The binder covers a surface of a bacterial ATP-dependent DNA ligase that is built mainly from β-strands and their connecting loops, where aromatic side chains lie among polar and charged ones. The binder itself is a helical miniprotein of 86 residues. All structures and binding effects described here are predicted by computation; none is measured in the laboratory.

Target sequence: MRGDWWKWKLDPLAVDAVLVYAQSGSGRRASLFTDYTFAVWHDGALVPFCKAYSGLTDAELAEVDRFVRAHTLERFGPVRAVTPELVFEIGFEGIARSRRHKSGVAVRFPRILRWRRDKQPEGADHLSALEVLLGA

Starting design: QDRLEERRELLEELEDNFRDLKRSKNRILRAAARFNRNGNDDFDGSSSGYSSSSYSRRLSIMMALFEMELDDVEDYQEEIRRLLLQ

Folding the sequences together gives this model.
Amino acid sequence: MRGDWWKWKLDPLAVDAVLVYAQSGSGRRASLFTDYTFAVWHDGALVPFCKAYSGLTDAELAEVDRFVRAHTLERFGPVRAVTPELVFEIGFEGIARSRRHKSGVAVRFPRILRWRRDKQPEGADHLSALEVLLGA
Amino acid sequence: QDRLEERRELLEELEDNFRDLKRSKNRILRAAARFNRNGNDDFDGSSSGYSSSSYSRRLSIMMALFEMELDDVEDYQEEIRRLLLQ
Repeated sequence: MRGDWWKWKLDPLAVDAVLVYAQSGSGRRASLFTDYTFAVWHDGALVPFCKAYSGLTDAELAEVDRFVRAHTLERFGPVRAVTPELVFEIGFEGIARSRRHKSGVAVRFPRILRWRRDKQPEGADHLSALEVLLGA
Repeated sequence: QDRLEERRELLEELEDNFRDLKRSKNRILRAAARFNRNGNDDFDGSSSGYSSSSYSRRLSIMMALFEMELDDVEDYQEEIRRLLLQ
């Protein structure tokens, strides 16, 4: 029963990252901001490295949606830049170098593992943590 | 047989998601064009400052978000195709 990535139950790779952008969802979630972009630290700045859509309960989604609406720094059509305060543990099944992104990496099948309410944004991981995982 | 049907259904879902990404890209590009209309800088660095800087940053952010969505769709398509060929 190996080989099916959608049946994967292990979480081999993870980093703590800061929520920086949110977008409205589709379908019955079109009224909520549920498509999230996460960033890690590099040279004193937050650099986006992935998007994730899953991993939060409905109650957590509602709470994050309220935060996004109350703490929007800028709006670009369906996208909101949010105050970088919330930290989440992001798990993924693989990582590779990528010239497509400013982070220099692309992660496979990212998902939110948990909300790190215990961390301030300064406690999120750095790009170097992702680079260490490239050798894994 | 049930695994093959599940895999085919997932591939169809990914193709639908890819079509949705193309529509989203077009919406983002049209929105960026509206923000940069009518006398804003052309990215050549002349002293229009305020609107040129804002447009360039917004476009960069939107394109980065779009590239991440493309990676996700491509990863799913590659994995599903691999499973179908087993």

The starting design has no reliably predicted placement on the target. Each round mutates the current lead, the best design so far, and is judged against it.

Round 1 makes L83Y in the binder's helix 3, and the modelled interaction is essentially unchanged. Neither leucine nor the larger tyrosine yields a dependable pose, so the starting design stays.

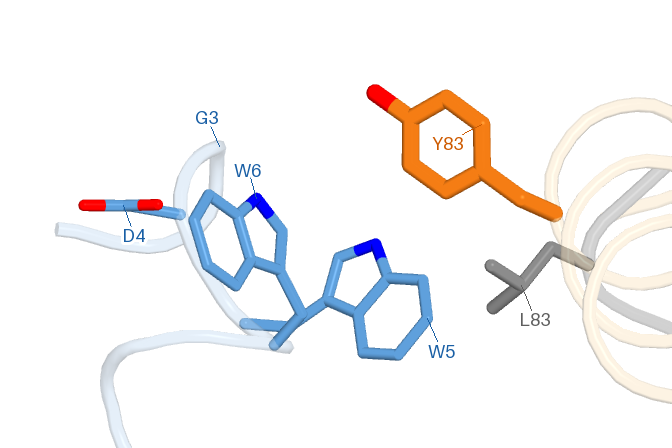
L83Y beside target G3, D4, W5 and W6, with the old side chain gray, the new one orange and target residues blue. Dashes in these pictures mark polar contacts in a single prediction; the discussion ignores those that don't recur across predictions.

D16Y, in helix 1, outperforms the starting design in silico in round 2. A credible pose now emerges, with Y16 lying against target S26 and Y53 and hydrogen bonding to target D35. Tyrosine probably suits this spot because it offers both a ring for packing and a hydroxyl donor, whereas aspartate could be repelled by D35. This design becomes the current lead.

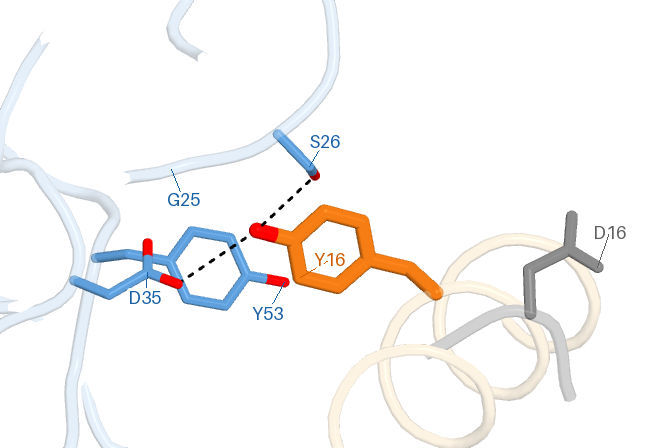
D16Y with target G25, S26, D35 and Y53, the old binder superimposed on the new pose.

In round 3, S60E in helix 3 makes the modelled interaction weaker. S60 has no persistent contact with the target, yet with glutamate the pose becomes uncertain again. The contacts do not explain why, and serine is kept.

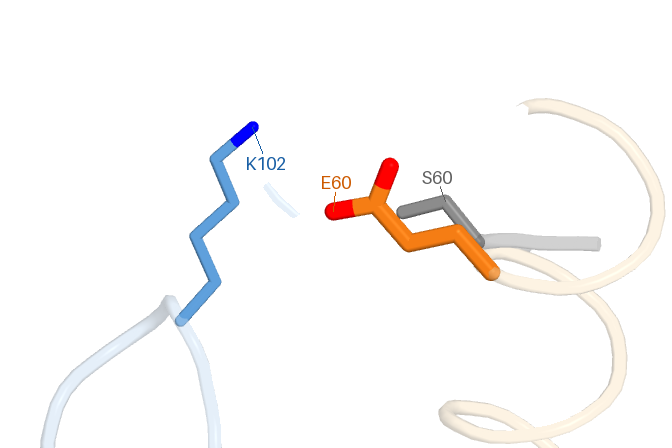
S60E near target K102.

Round 4 brings R58Q, also in helix 3, and the modelled interaction gets stronger. R58 forms a salt bridge with target E74 and rests on target F76; glutamine gives up the bridge but keeps the packing. Elsewhere, binder R23 gains a hydrogen bond to target S24 and binder L65 meets target K51, while binder M68 leaves target H101. The shorter, neutral side chain may let the helices settle more favorably. R58Q is carried forward.

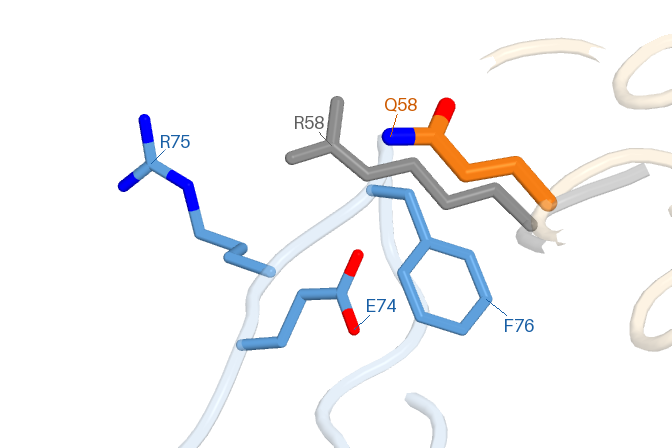
R58Q with target E74, R75 and F76.

E13K/E67R/D75A/R82K, in round 5, performs about as well as the current lead in silico. K13 loses the glutamate's hydrogen bond to target Y53, and binder R23 loses its bond to S24. In helix 3, R67 still lies against target R100 and adds a hydrogen bond to its backbone. A75 retains packing on target R108 and F109 without the salt bridge to R108, and K82 brings a like charge near that arginine. Gains and losses may cancel, and none of these mutations is kept.

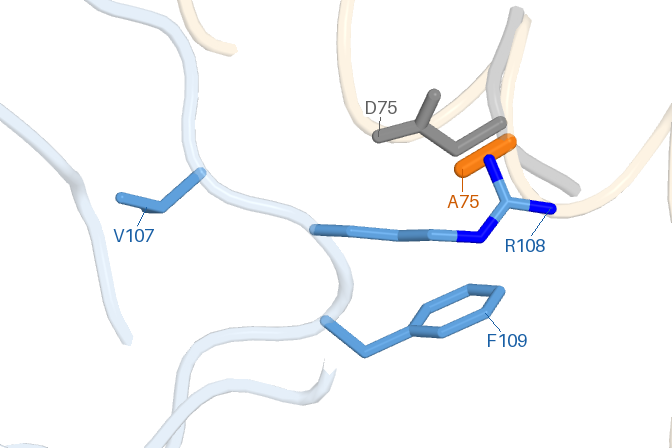
D75A with target V107, R108 and F109.

Round 6 tests M68F in helix 3, which underperforms in silico. Methionine spans target T37, P48, F49, C50 and K51; phenylalanine exchanges T37 for H101. Binder L65 picks up target Q23, but helix 1 loses the hydrogen bonds from E13 to target Y53 and from R23 to target S24. The rigid ring may fit locally at the other helix's expense. The current lead stands.

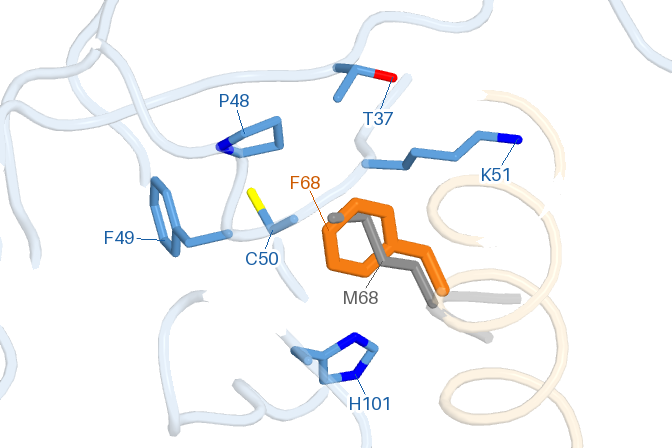
M68F with target T37, P48, F49, C50, K51 and H101.

With D20M/M68F/D72Y/D75L in round 7, the modelled interaction gets far stronger. In helix 1, D20 pairs with target K51 but sits near the like-charged D35, whereas M20 packs against target Q23 and D35. In helix 3, D72 only grazes target K51 and P110; Y72 rests on both and hydrogen bonds to the K51 backbone. L75 keeps contact with target R108 and F109, though without the salt bridge, and F68 again trades T37 for H101. Binder R23 and E69 also gain hydrogen bonds to target Q23.

Replacing three aspartates with larger, less polar residues plausibly buries more surface and avoids the cost of stripping water from charges. No single mutation can take the credit, and since M68F underperforms alone, it is either offset or helped by its partners. All four enter the current lead.

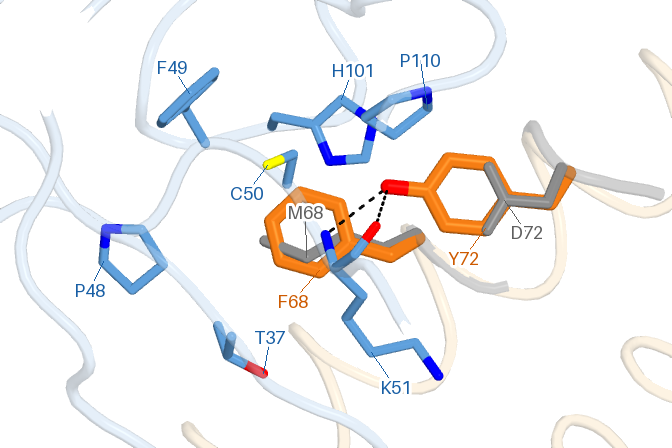
M68F and D72Y with target T37, P48, F49, C50, K51, H101 and P110.

Round 8 combines E5D/E67H/L70E/E79V and underperforms by a wide margin in silico. Position 5 makes no lasting contact either way, and H67 lies against target R100 as glutamate does. E70 replaces the leucine's packing on R100 with a salt bridge. V79 retains target F109 but loses W6 and the salt bridge to R108. The pose moves, breaking the hydrogen bonds from binder E13 to target Y53 and from binder Y16 to target D35. Lost packing at 70 or 79 could be responsible, and the set is discarded.

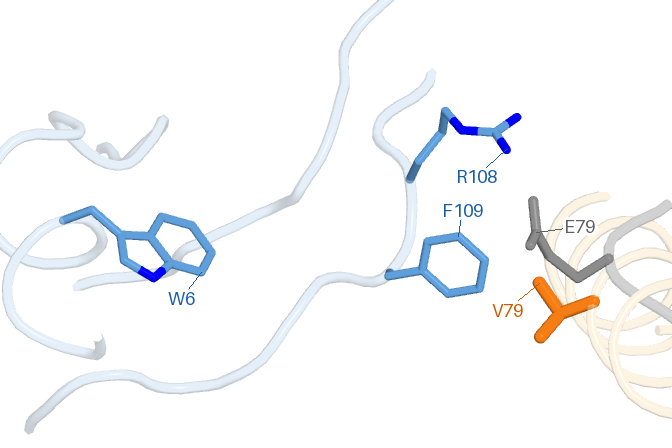
E79V with target W6, R108 and F109.

The helix 1 mutation L10Y leaves the modelled interaction much weaker in round 9. Leucine sits against target W6, while tyrosine finds no stable partner. Binder F68 and Y72 gain some packing, but helix 1 loses contacts with target Y53, D35 and Q23. The longer, polar-tipped ring seems to fit poorly beside the tryptophan, so L10 remains.

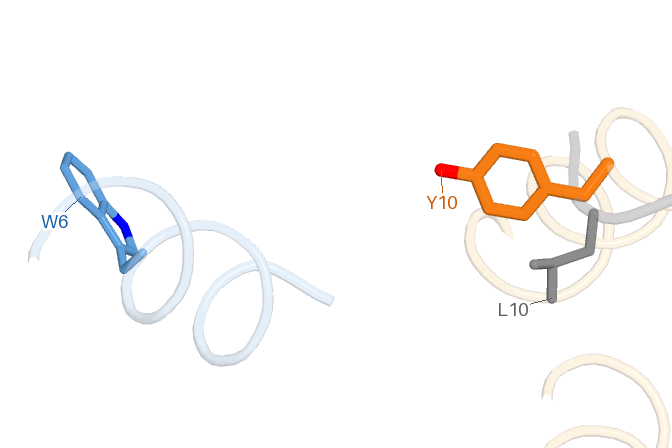
L10Y next to target W6.

In round 10, S60D leaves the modelled interaction about level. Aspartate just brushes target K102, probably too lightly to matter, and is not adopted. S60E fares worse, but on an earlier design, so the two acidic side chains cannot be compared directly.

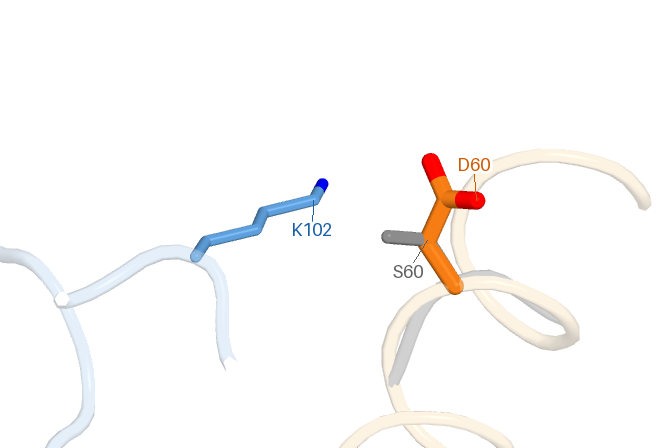
S60D near target K102.

L70T, in round 11, underperforms heavily in silico. Leucine packs against target R100, which the shorter threonine scarcely reaches. The binder shifts, and despite a new salt bridge from its R7 to target E93, Y16 loses its hold on target D35 and Y53. This isolated mutation suggests that leucine's nonpolar contact with the arginine helps fix the whole pose. L70 is retained.

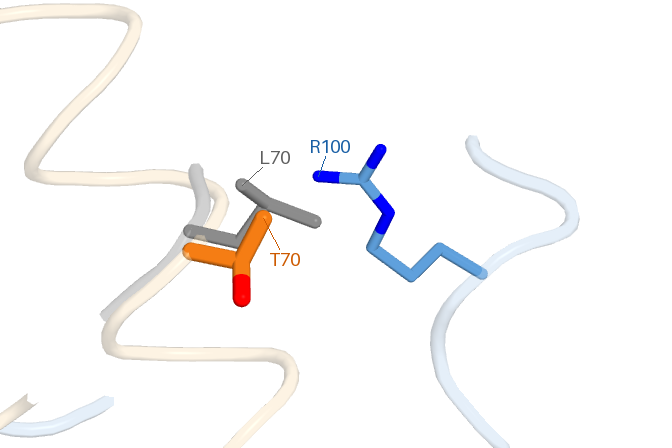
L70T next to target R100.

Round 12 introduces M62L in helix 3, with no appreciable change in the modelled interaction. Both side chains lie on target F76, which appears to accept either flexible or branched nonpolar packing. Methionine stays.

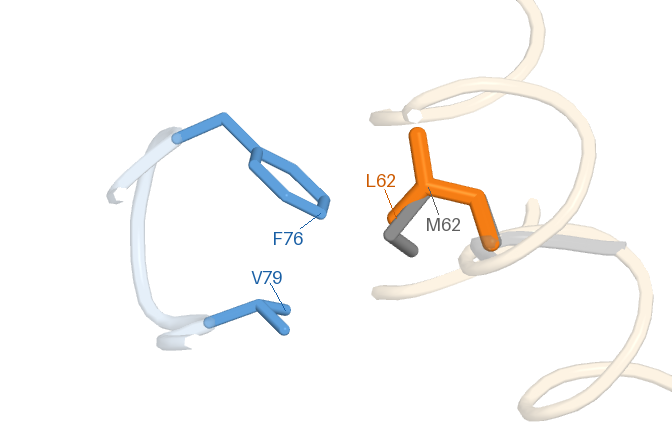
M62L with target F76 and V79.

L65I roughly matches the current lead in silico in round 13. Isoleucine keeps the leucine's contacts with target Q23 and V79 but drops K51, and binder M20 and E69 lose contacts with Q23. These losses seem tolerable, but with no gain the mutation is set aside.

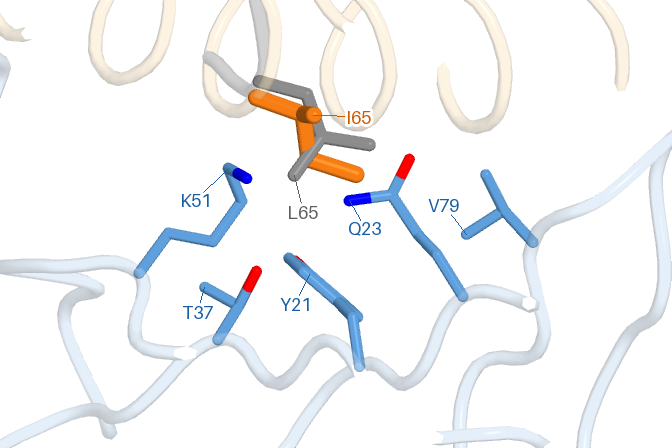
L65I with target Y21, Q23, T37, K51 and V79.

For Q1M in round 14, the modelled interaction holds steady. Neither residue at the binder's N-terminus engages the target consistently, and the loss of the hydrogen bond from binder R23 to target Q23 has no evident cost. The current lead is unchanged.

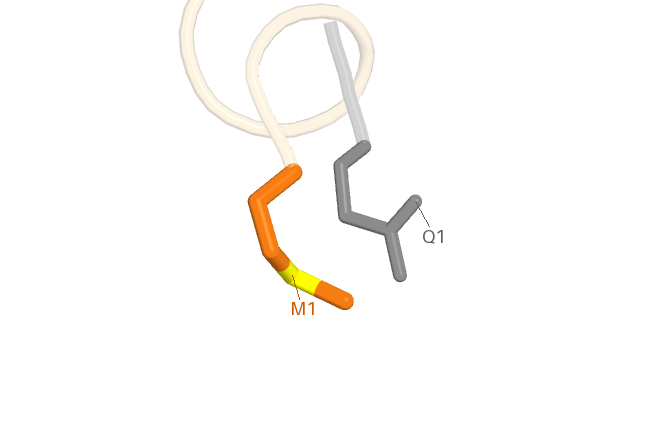
Q1M, with no target residue close enough to draw.

Round 15 tries R3K, which performs on a par with the current lead in silico. The swap preserves positive charge at a helix 1 position with no regular target contact, and it is not taken up.

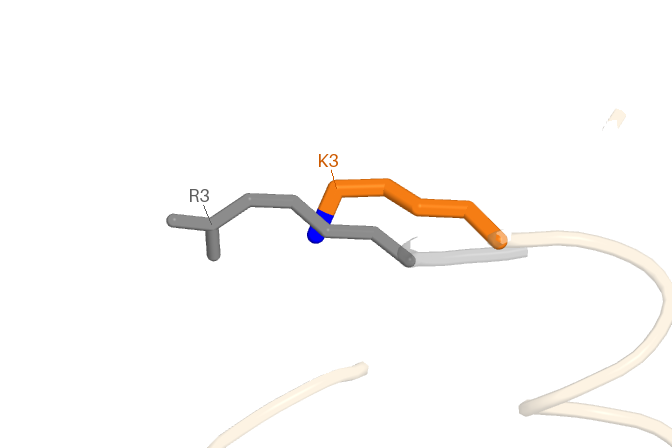
R3K, with no target residue within drawing range.

In round 16, R19Q/R23E/R57S/L70Y makes the modelled interaction far weaker. Binder R19 rests on target S26, R23 hydrogen bonds to target Q23 and S24 and lies against P78, and R57 pairs with target E74; their replacements keep none of these contacts. Y70 hardly meets target R100. The pose shifts, and binder E13 and Y16 again lose their hydrogen bonds. Losing the long arginines may contribute, but as with glutamate and threonine at 70, the loss of leucine could itself explain much of the decline. The set is rejected.

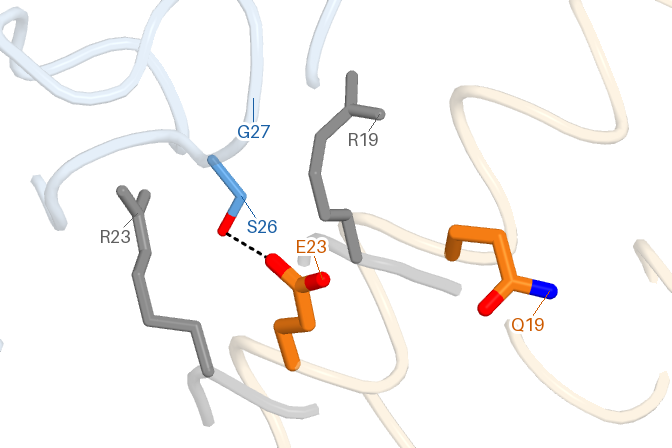
R23E and R19Q with target S26 and G27, the old binder superimposed on the new pose.

The best design overall is that of round 7, carrying D16Y/D20M/R58Q/M68F/D72Y/D75L. It far outperforms the starting design in silico, and its interface is predicted with confidence.

Final design: QDRLEERRELLEELEYNFRMLKRSKNRILRAAARFNRNGNDDFDGSSSGYSSSSYSRQLSIMMALFEFELDYVELYQEEIRRLLLQ

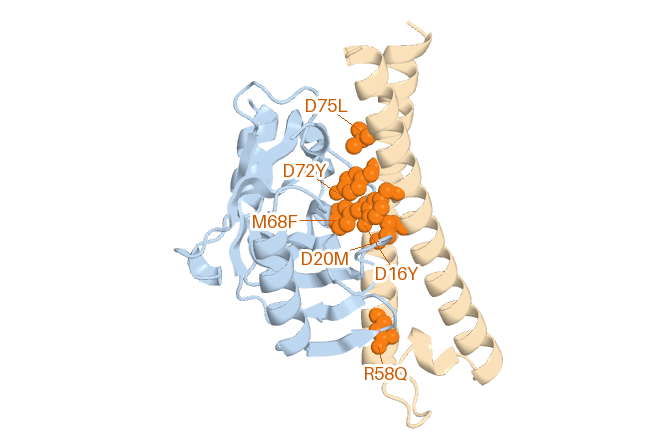
The final complex, with the target pale blue, the binder pale orange and side chains that differ from the start as orange spheres.

The predictions favor a binder that engages this target with both helix 1 and helix 3. On helix 1, they favor leucine at 10 against target W6 and tyrosine at 16 between target D35 and Y53, supported by hydrogen bonds from binder E13 and R23. On helix 3, they favor leucine at 70 against target R100, neutral glutamine over arginine at 58, and nonpolar side chains at 62 and 65, where conservative swaps are tolerated. Binder M20, F68, Y72 and L75 are favored as a group, covering target Q23, the P48–K51 strand and R108–P110. Charged partners complete the modelled interface: binder R57 meets target E74, binder E69 meets target K51, binder D71 and E74 meet target R100, and binder E78 and E79 meet target R108.

The predictions disfavor aspartate at 16, tyrosine at 10, replacing L70, and adding F68 alone; glutamate at 60 and removing the arginines at 19, 23 and 57 also call for caution. Throughout, they tend to favor well-fitted packing and hydrogen bonds that keep both helices seated over the simple addition of salt bridges.